# A nanobody against a Sphingomonadaceae enoyl-CoA hydratase/isomerase

The starting nanobody sat across a helix and several loops of this enzyme, with CDR3 supplying much of the contact. Nothing was measured in the lab: the structures were predicted, and each effect was judged from the modelled interface.

Target: MSINVTLERDHHVAKIHFSKPPHNFACPDLMRQIADALYKVDSDPALRCSVLTSQGRSFCAGADLAGDTAIAGSGGMAAISKLYNQAERMFRRRKPIIAGVQGAAIGAGLGLAMAADFRVADATTRLSANFTRLGFHPGFALTYTLPRLLGEQRASWMMLSSERVKGETALSWGLVDRMVDEGTVAEEALAMAHEIAGNAPLALLAVRRTLMDGTANAAVAAMRREHAEQTALRATADYAEGVASVFERRPAHFIGS

Starting nanobody: QVQLQESGGGLVQAGDSLRLSCAASGRTFVLLAMGWFRQAPGKEREFVAGILLSVGPTHYADFVKGRFTISRDNVKNTVYLQMNSLKPEDTAVYYCAARTSVAAADDEEAYNYWGQGTQVTVSS

Predicted complex (target, then binder):
């Protein structure tokens, strides 16, 4: 299945649309193409805001942990480093993103959704940092982005319990900003982006720079810690059990090693 | 890129056994799991069996009821489906599938690569 990322202009809004069938699993090449599109947006003074949307039933259902990761390096962590290098480019961008988040935004997919400035959900939206269910650790700067948005208690609960959060609860928590009719997240994200893009572009850049001061460095520091913890946990018997338990649709039997 | 080639299908009598093979070629080192699905005429494709390639856990659809066994030959990069006590209702095209992600074995949408299928026909 091929990766397809398009960048289209609608007046002062950039429409970035990605597809990696069937579930839009994050991988280094998908993230690189998204970051490349965002770089083009940053370089174009006519573009003021981006919309990030995806093809299919899910926004981004996770990361491809076993593919290039398992093979590209001993233990597979080199591909995760490449993924996070591309995520860093996203965190260092200058202009806002509105994400249309239909279906699953899980694990790394939640990380991608959280890297956007705003999120639009519908009734199909499901958000989860389900890493501990697999014997694994959050990534994609979630240990920074989730507490920053939700406060320590809700973020801790999501990340420790692996609980799936649905659209209405997500709206009430401020995890998503708008709730719309099923199948219309892209339309609302575009409307929100135009609302921002109607304002003075130099002021938009200055305000976002002020609001986001230091956040890119904090996100990178979080990903560095997350990667170190992921490296250690991937070697555990519990990680192998977590993977097997999901595969077999059964409760995991974790043993602490 | 990964290519999957099924073999071993054919016409057999009810009660007989048949072994399907699926040979994987190309970048097979990227694969986490492989599985078998089947589609009878006029019906939706359904999960049959799956196997995790690194550690070997298997999972089976309820209708298998111990009649089918999935296995792997790591040296040959081949996955097998041993089908015993075949019934006419097992008549279908059997597809091999493979994936690179963590998901339930029966999550059809998680499978990235598919074979062309092999026909199994069980006569009464």
């Amino acid at each position: 299945m091929s990766i397809n990322v398009t960048l289209e202009r609608d007046h002062h809004v950039a429409k970035i649309h990605f597809s990696k069938p069937p579930h839009n699993f994050a991988c280094p090449d998908l993230m690189r193409q998204i970051a490349d599109a965002l770089y083009k947006v940053d370089s174009d003074p006519a573009l003021r805001c981006s919309v990030l949307t995806s093809q299919g039933r899910s926004f981004c259902a996770g990361a491809d942990l076993a593919g290039d990761t398992a093979i590209a390096g001993s233990g597979g962590m080199a591909a995760i480093s490449k993924l996070y290098n591309q995520a860093e480019r996203m965190f260092r961008r200058r202009k806002p993103i509105i994400a249309g988040v239909q279906g699953a935004a899980i694990g790394a997919g939640l990380g991608l959704a959280m890297a956007a400035d705003f999120r639009v959900a519908d009734a199909t939206t499901r958000l989860s940092a389900n890493f501990t269910r697999l014997g694994f650790h959050p990534g994609f700067a979630l240990t920074y982005t989730l507490p920053r948005l939700l406060g320590e208690q809700r973020a801790s609960w999501m990340m420790l319990s692996s609980e799936r959060v649905k659209g209405e609860t997500a709206l009430s928590w401020g995890l998503v900003d708008r709730m719309v009719d099923e199948g219309t997240v892209a339309e609302e994200a575009l409307a929100m982006a135009h609302e921002i893009a109607g304002n003075a572009p130099l002021a938009l850049l200055a305000v976002r720079r002020t609001l986001m001061d230091g956040t890119a460095n904090a996100a990178v520091a979080a990903m560095r810690r997350e990667h170190a913890e992921q490296t250690a946990l991937r070697a555990t018997a519990d990680y192998a059990e977590g993977v097997a338990s999901v595969f077999e649709r059964r409760p995991a039997h974790f043993i602490g090693s | 890129q990964v290519q999957l080639q099924e073999s071993g299908g054919g016409l057999v009598q009810a009660g007989d056994s048949l072994r399907l093979s699926c040979a994987a070629s190309g970048r097979t080192f990227v694969l986490l799991a492989m599985g078998w699905f089947r589609q009878a005429p006029g019906k939706e494709r359904e999960f049959v069996a799956g196997i995790l390639l690194s550690v070997g856990p298997t999972h089976y659809a309820d209708f298998v009821k111990g009649r089918f066994t999935i296995s792997r030959d790591n040296v040959k990069n081949t996955v097998y489906l041993q089908m015993n006590s075949l019934k006419p209702e097992d008549t279908a095209v059997y597809y091999c599938a493979a994936r690179t992600s963590v998901a339930a074995a029966d999550d059809e949408e998680a499978y990235n690569y598919w074979g062309q299928g092999t026909q199994v026909t069980v006569s009464s």

Numbering runs sequentially along each chain, not by an antibody scheme. On the target's helix, F247 was surrounded by the binder's A33, L52, R99 and A105, the last also forming a backbone hydrogen bond with it. The binder's L52, P57, H59 and V102 covered the neighboring V243, A244, V246 and E248. CDR3 also reached the target's loops: T100 hydrogen-bonded to D64, while D106 and E109 formed salt bridges with R249 and R57, respectively. This design was the first baseline.

## R27→E, A103→E and A110→L

This mutant underperformed badly in silico and could not be placed reliably on the target. In CDR1, R27 had made no lasting contact. In CDR3, A103 had grazed the target's V246 and F247, and the backbone of A110 had hydrogen-bonded to its H23. A carboxylate beside those hydrophobic residues may have been costly, but no mutation was isolated.

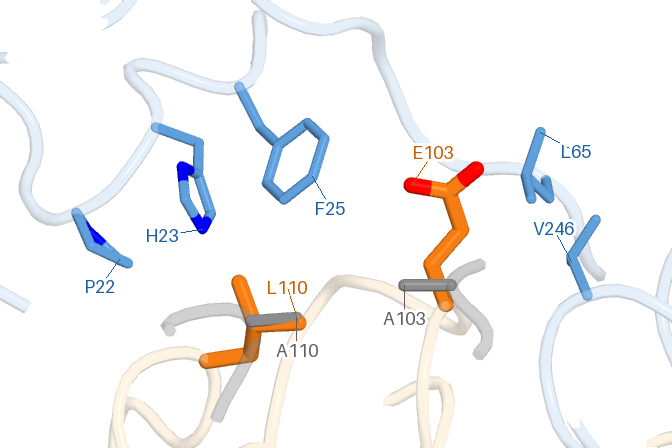
A110→L and A103→E near target P22, H23, F25, L65 and V246, with old side chains gray, new ones orange and target residues blue. Throughout, dashed lines are the polar contacts of just the one model drawn; the text goes by what most predictions agree on, which may be fewer bonds.

## A105→I

The calculation strongly disfavored A105→I. Alanine had lain against the target's F247, backbone bonded to backbone; with isoleucine, no dependable binding mode emerged. A branched side chain probably could not fit at such close range.

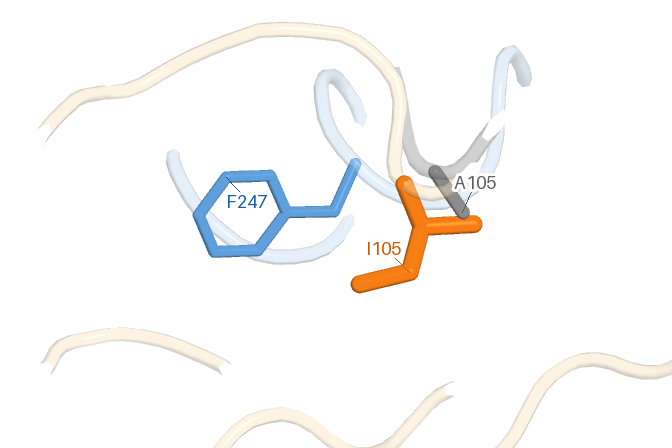
A105→I beside target F247.

## L32→T, R99→K and T100→A

Predicted binding was essentially unchanged, and the baseline stayed. K99 rested on the target's F247 as arginine had, and T32 brushed G67 where leucine had made no persistent contact. A100 still touched the target's D64 but lacked the hydroxyl to bond with it, suggesting that this hydrogen bond was dispensable in this combination.

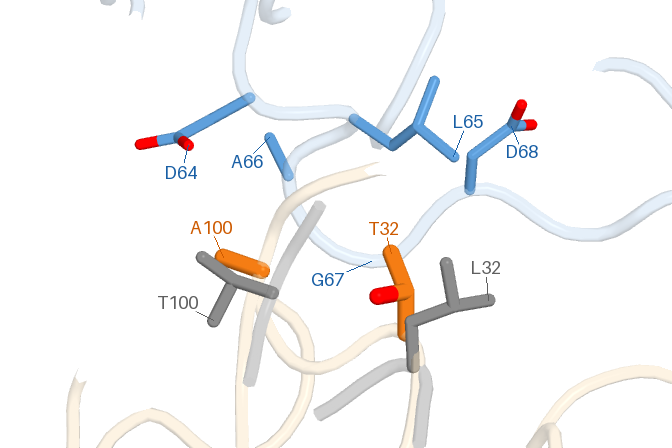
T100→A and L32→T along the target's D64–D68 stretch.

## T100→V and A103→T

The modelled interaction got weaker with this pair, and the nanobody's placement became uncertain. Valine removed the hydroxyl that had bonded to the target's D64, but so had alanine, without evident harm. Valine's larger nonpolar surface beside the aspartate, or crowding of the target's V246 and F247 by T103, seemed likelier causes.

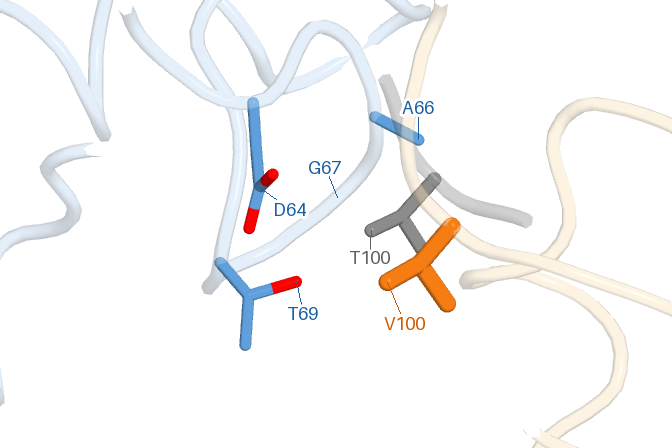
T100→V with target D64, A66, G67 and T69.

## F29→S and A110→Y

This mutant outperformed the baseline in silico and replaced it. In CDR1, F29 had only skimmed the target's I71, whereas S29 formed a backbone hydrogen bond with D68, and the neighboring V30 gained one with G67. In CDR3, Y110 traded alanine's backbone bond for side-chain packing against the target's H23 and F25, and E109 gained a hydrogen bond to H23. Closer backbone pairing and added aromatic contact could each have helped.

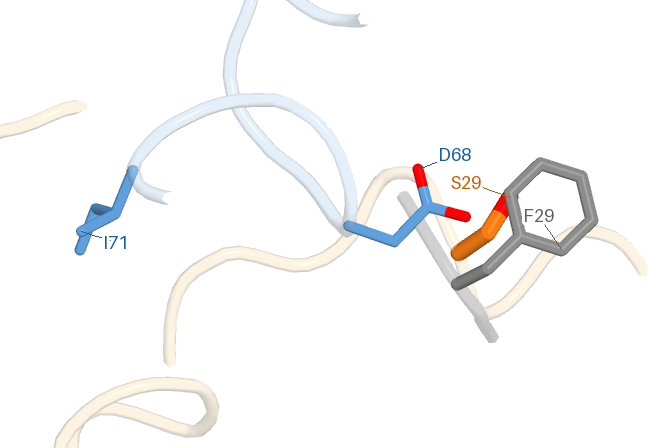
F29→S near target D68 and I71.

## P57→V, A103→G and A104→P

The modelled interface improved, and this mutant became the baseline. In CDR2, V57 kept proline's contact with the target's A244 and extended to E248. G103 still grazed V246 and F247, and P104 lay against R249 as alanine had. Elsewhere, the binder's T100 gained contact with A66, while L32 lost A66 and R99 lost F247. The glycine–proline pair may have suited the bend of CDR3, but its effect could not be separated from valine's.

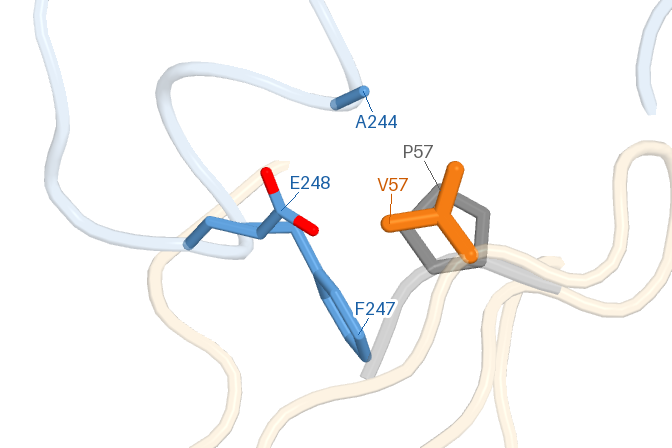
P57→V beside target A244, F247 and E248.

## L52→F

Predicted binding was sharply reduced by L52→F, which left no credible docked arrangement. Leucine had nestled among the target's V243, A244 and F247. Although also hydrophobic, a rigid ring was presumably too large or the wrong shape for that space.

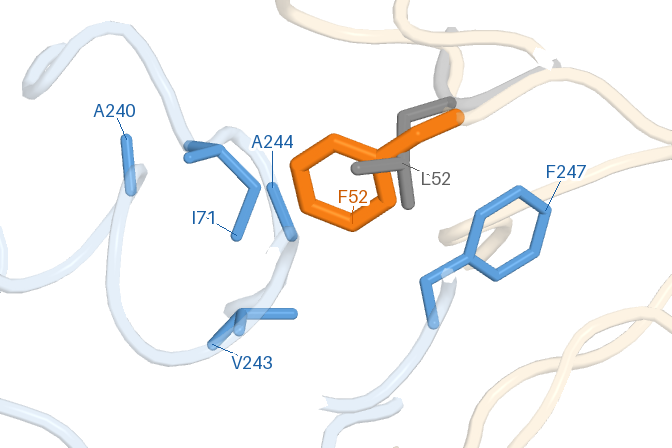
L52→F among target I71, A240, V243, A244 and F247.

## D106→G

D106→G was disfavored by the calculation. Aspartate had both leaned against the target's R249 and paired with its charge, whereas glycine made no sustained contact. The binder's D107 took over the salt bridge, apparently without making up the loss.

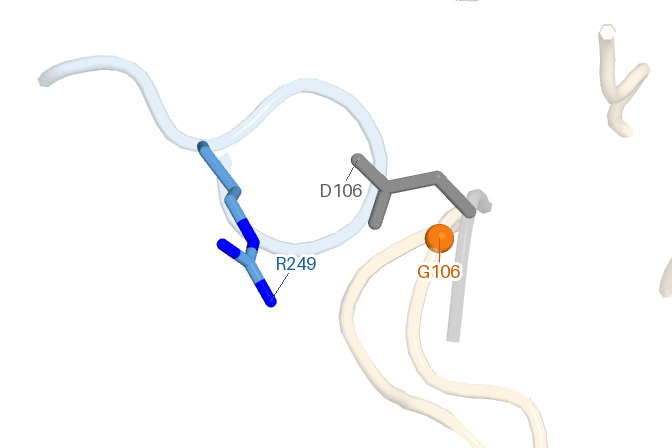
D106→G next to target R249.

## L52→V and L53→W

The modelled interface deteriorated markedly with these CDR2 mutations. V52 kept the target's F247 but no longer reached V243 or A244. W53 met the target's I71, where leucine had made no stable contact. The shorter valine probably left the helix poorly covered, although tryptophan may have contributed to the decline.

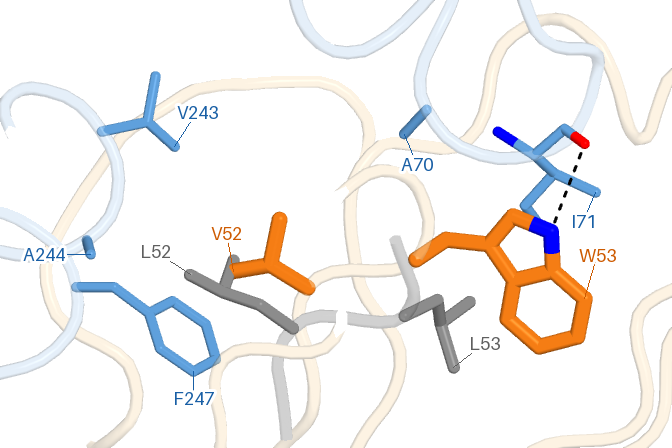
L52→V and L53→W with target A70, I71, V243, A244 and F247.

## S29→M

S29→M made no appreciable difference in silico and was not kept. In this baseline, serine only brushed the target's T69; methionine touched G67, D68 and T69 just as lightly. The side chain seemed too peripheral to matter much.

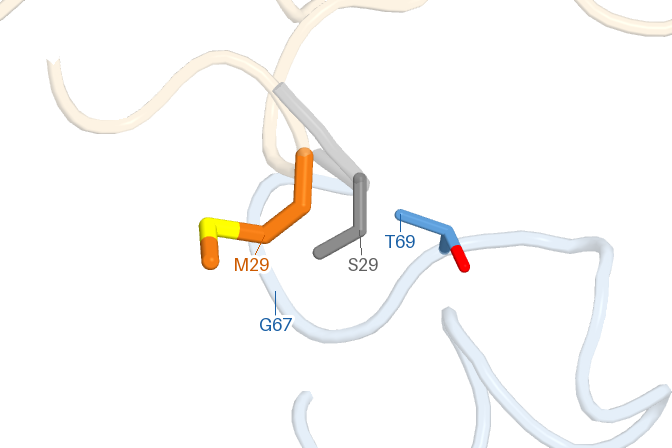
S29→M near target G67 and T69.

## T28→I, L32→I and G50→R

This combination was heavily disfavored by the calculation, with no trustworthy placement on the target. T28 had been largely out of contact, L32 by now rested on the target's I71, and G50 had just reached F247. A long, charged arginine beside that ring was a plausible culprit, though the isoleucines could not be cleared.

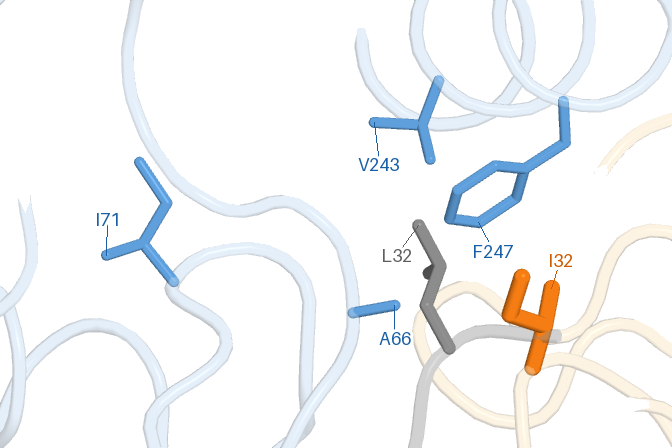
L32→I with target A66, I71, V243 and F247.

## S101→V

The modelled interaction got stronger with S101→V, which was carried into the baseline. Serine had touched the target's F25; valine kept that contact and added D64. Its methyl groups likely suited the aromatic ring better than a hydroxyl and filled the gap more fully.

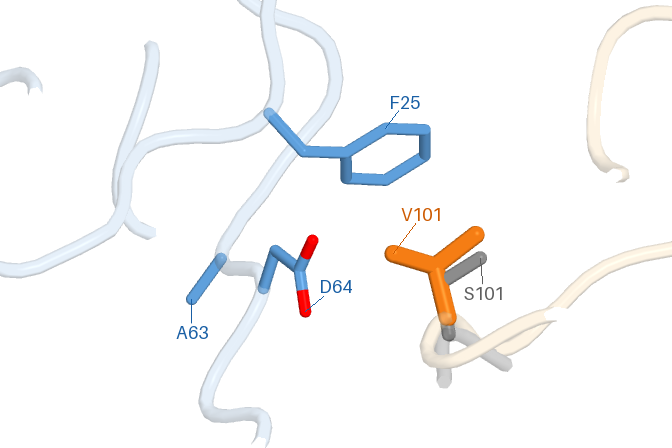
S101→V among target F25, A63 and D64.

## P104→I

Predicted binding fell steeply with P104→I. Isoleucine still lay against the target's R249, but the binder's V102 lost V246 and its L52 lost I71. Since alanine had also been accommodated here, bulk or branching may have displaced the loop, perhaps compounded by losing proline's rigidity.

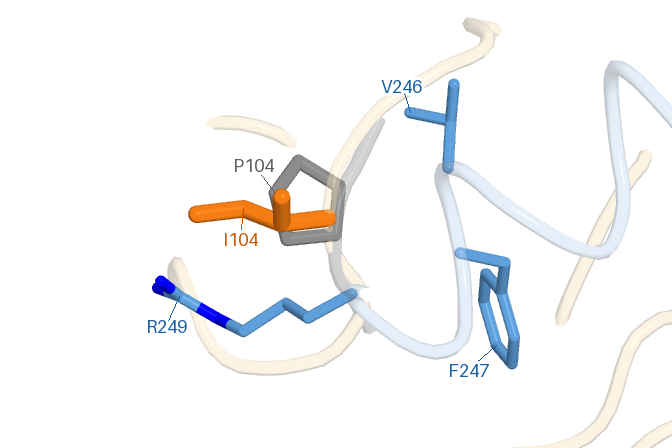
P104→I beside target V246, F247 and R249.

## A33→F

A33→F underperformed by a wide margin in silico. Phenylalanine kept alanine's contact with the target's F247 and added V243, but the binder's L52 lost I71. The ring probably wedged into an already filled space and disturbed its neighbors.

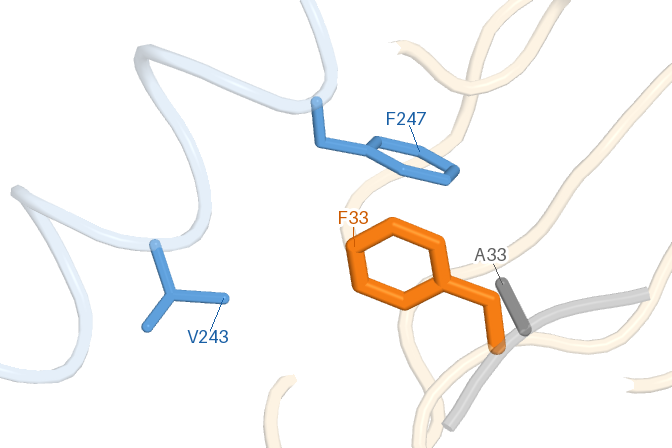
A33→F against target V243 and F247.

## The final design

The best design carried F29→S, P57→V, S101→V, A103→G, A104→P and A110→Y. It far outperformed the start in silico, although its predicted interface was only moderately confident.

Final nanobody: QVQLQESGGGLVQAGDSLRLSCAASGRTSVLLAMGWFRQAPGKEREFVAGILLSVGVTHYADFVKGRFTISRDNVKNTVYLQMNSLKPEDTAVYYCAARTVVGPADDEEYYNYWGQGTQVTVSS

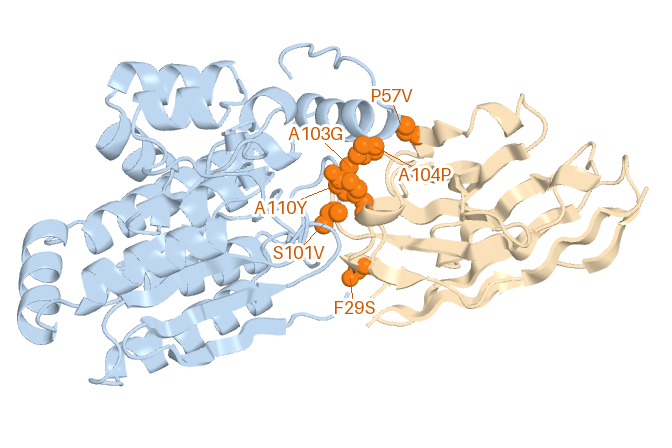
The whole final complex, with the target pale blue, the binder pale orange and side chains that differ from the start as orange spheres.

## What this target wants

The predictions favored a close fit around the target's V243–F247 surface, with alanine at binder positions 33 and 105 and leucine at 52. Toward the target's loops, they favored an acidic residue at 106 facing R249 and a small hydrophobic one at 101 against F25. Tyrosine at 110, valine at 57 and glycine–proline at 103–104 belonged to favored combinations, without individual proof. V102 and E109 held their places against the helix and R57 but were never varied.

The calculations argued against a ring at 33 or 52, isoleucine at 104 or 105, and removing the side chain at 106. Larger residues at 50 and 103 were suspect, though seen only alongside other mutations. Near the target's F247, added bulk consistently accompanied weaker predicted binding, even when it brought a new contact.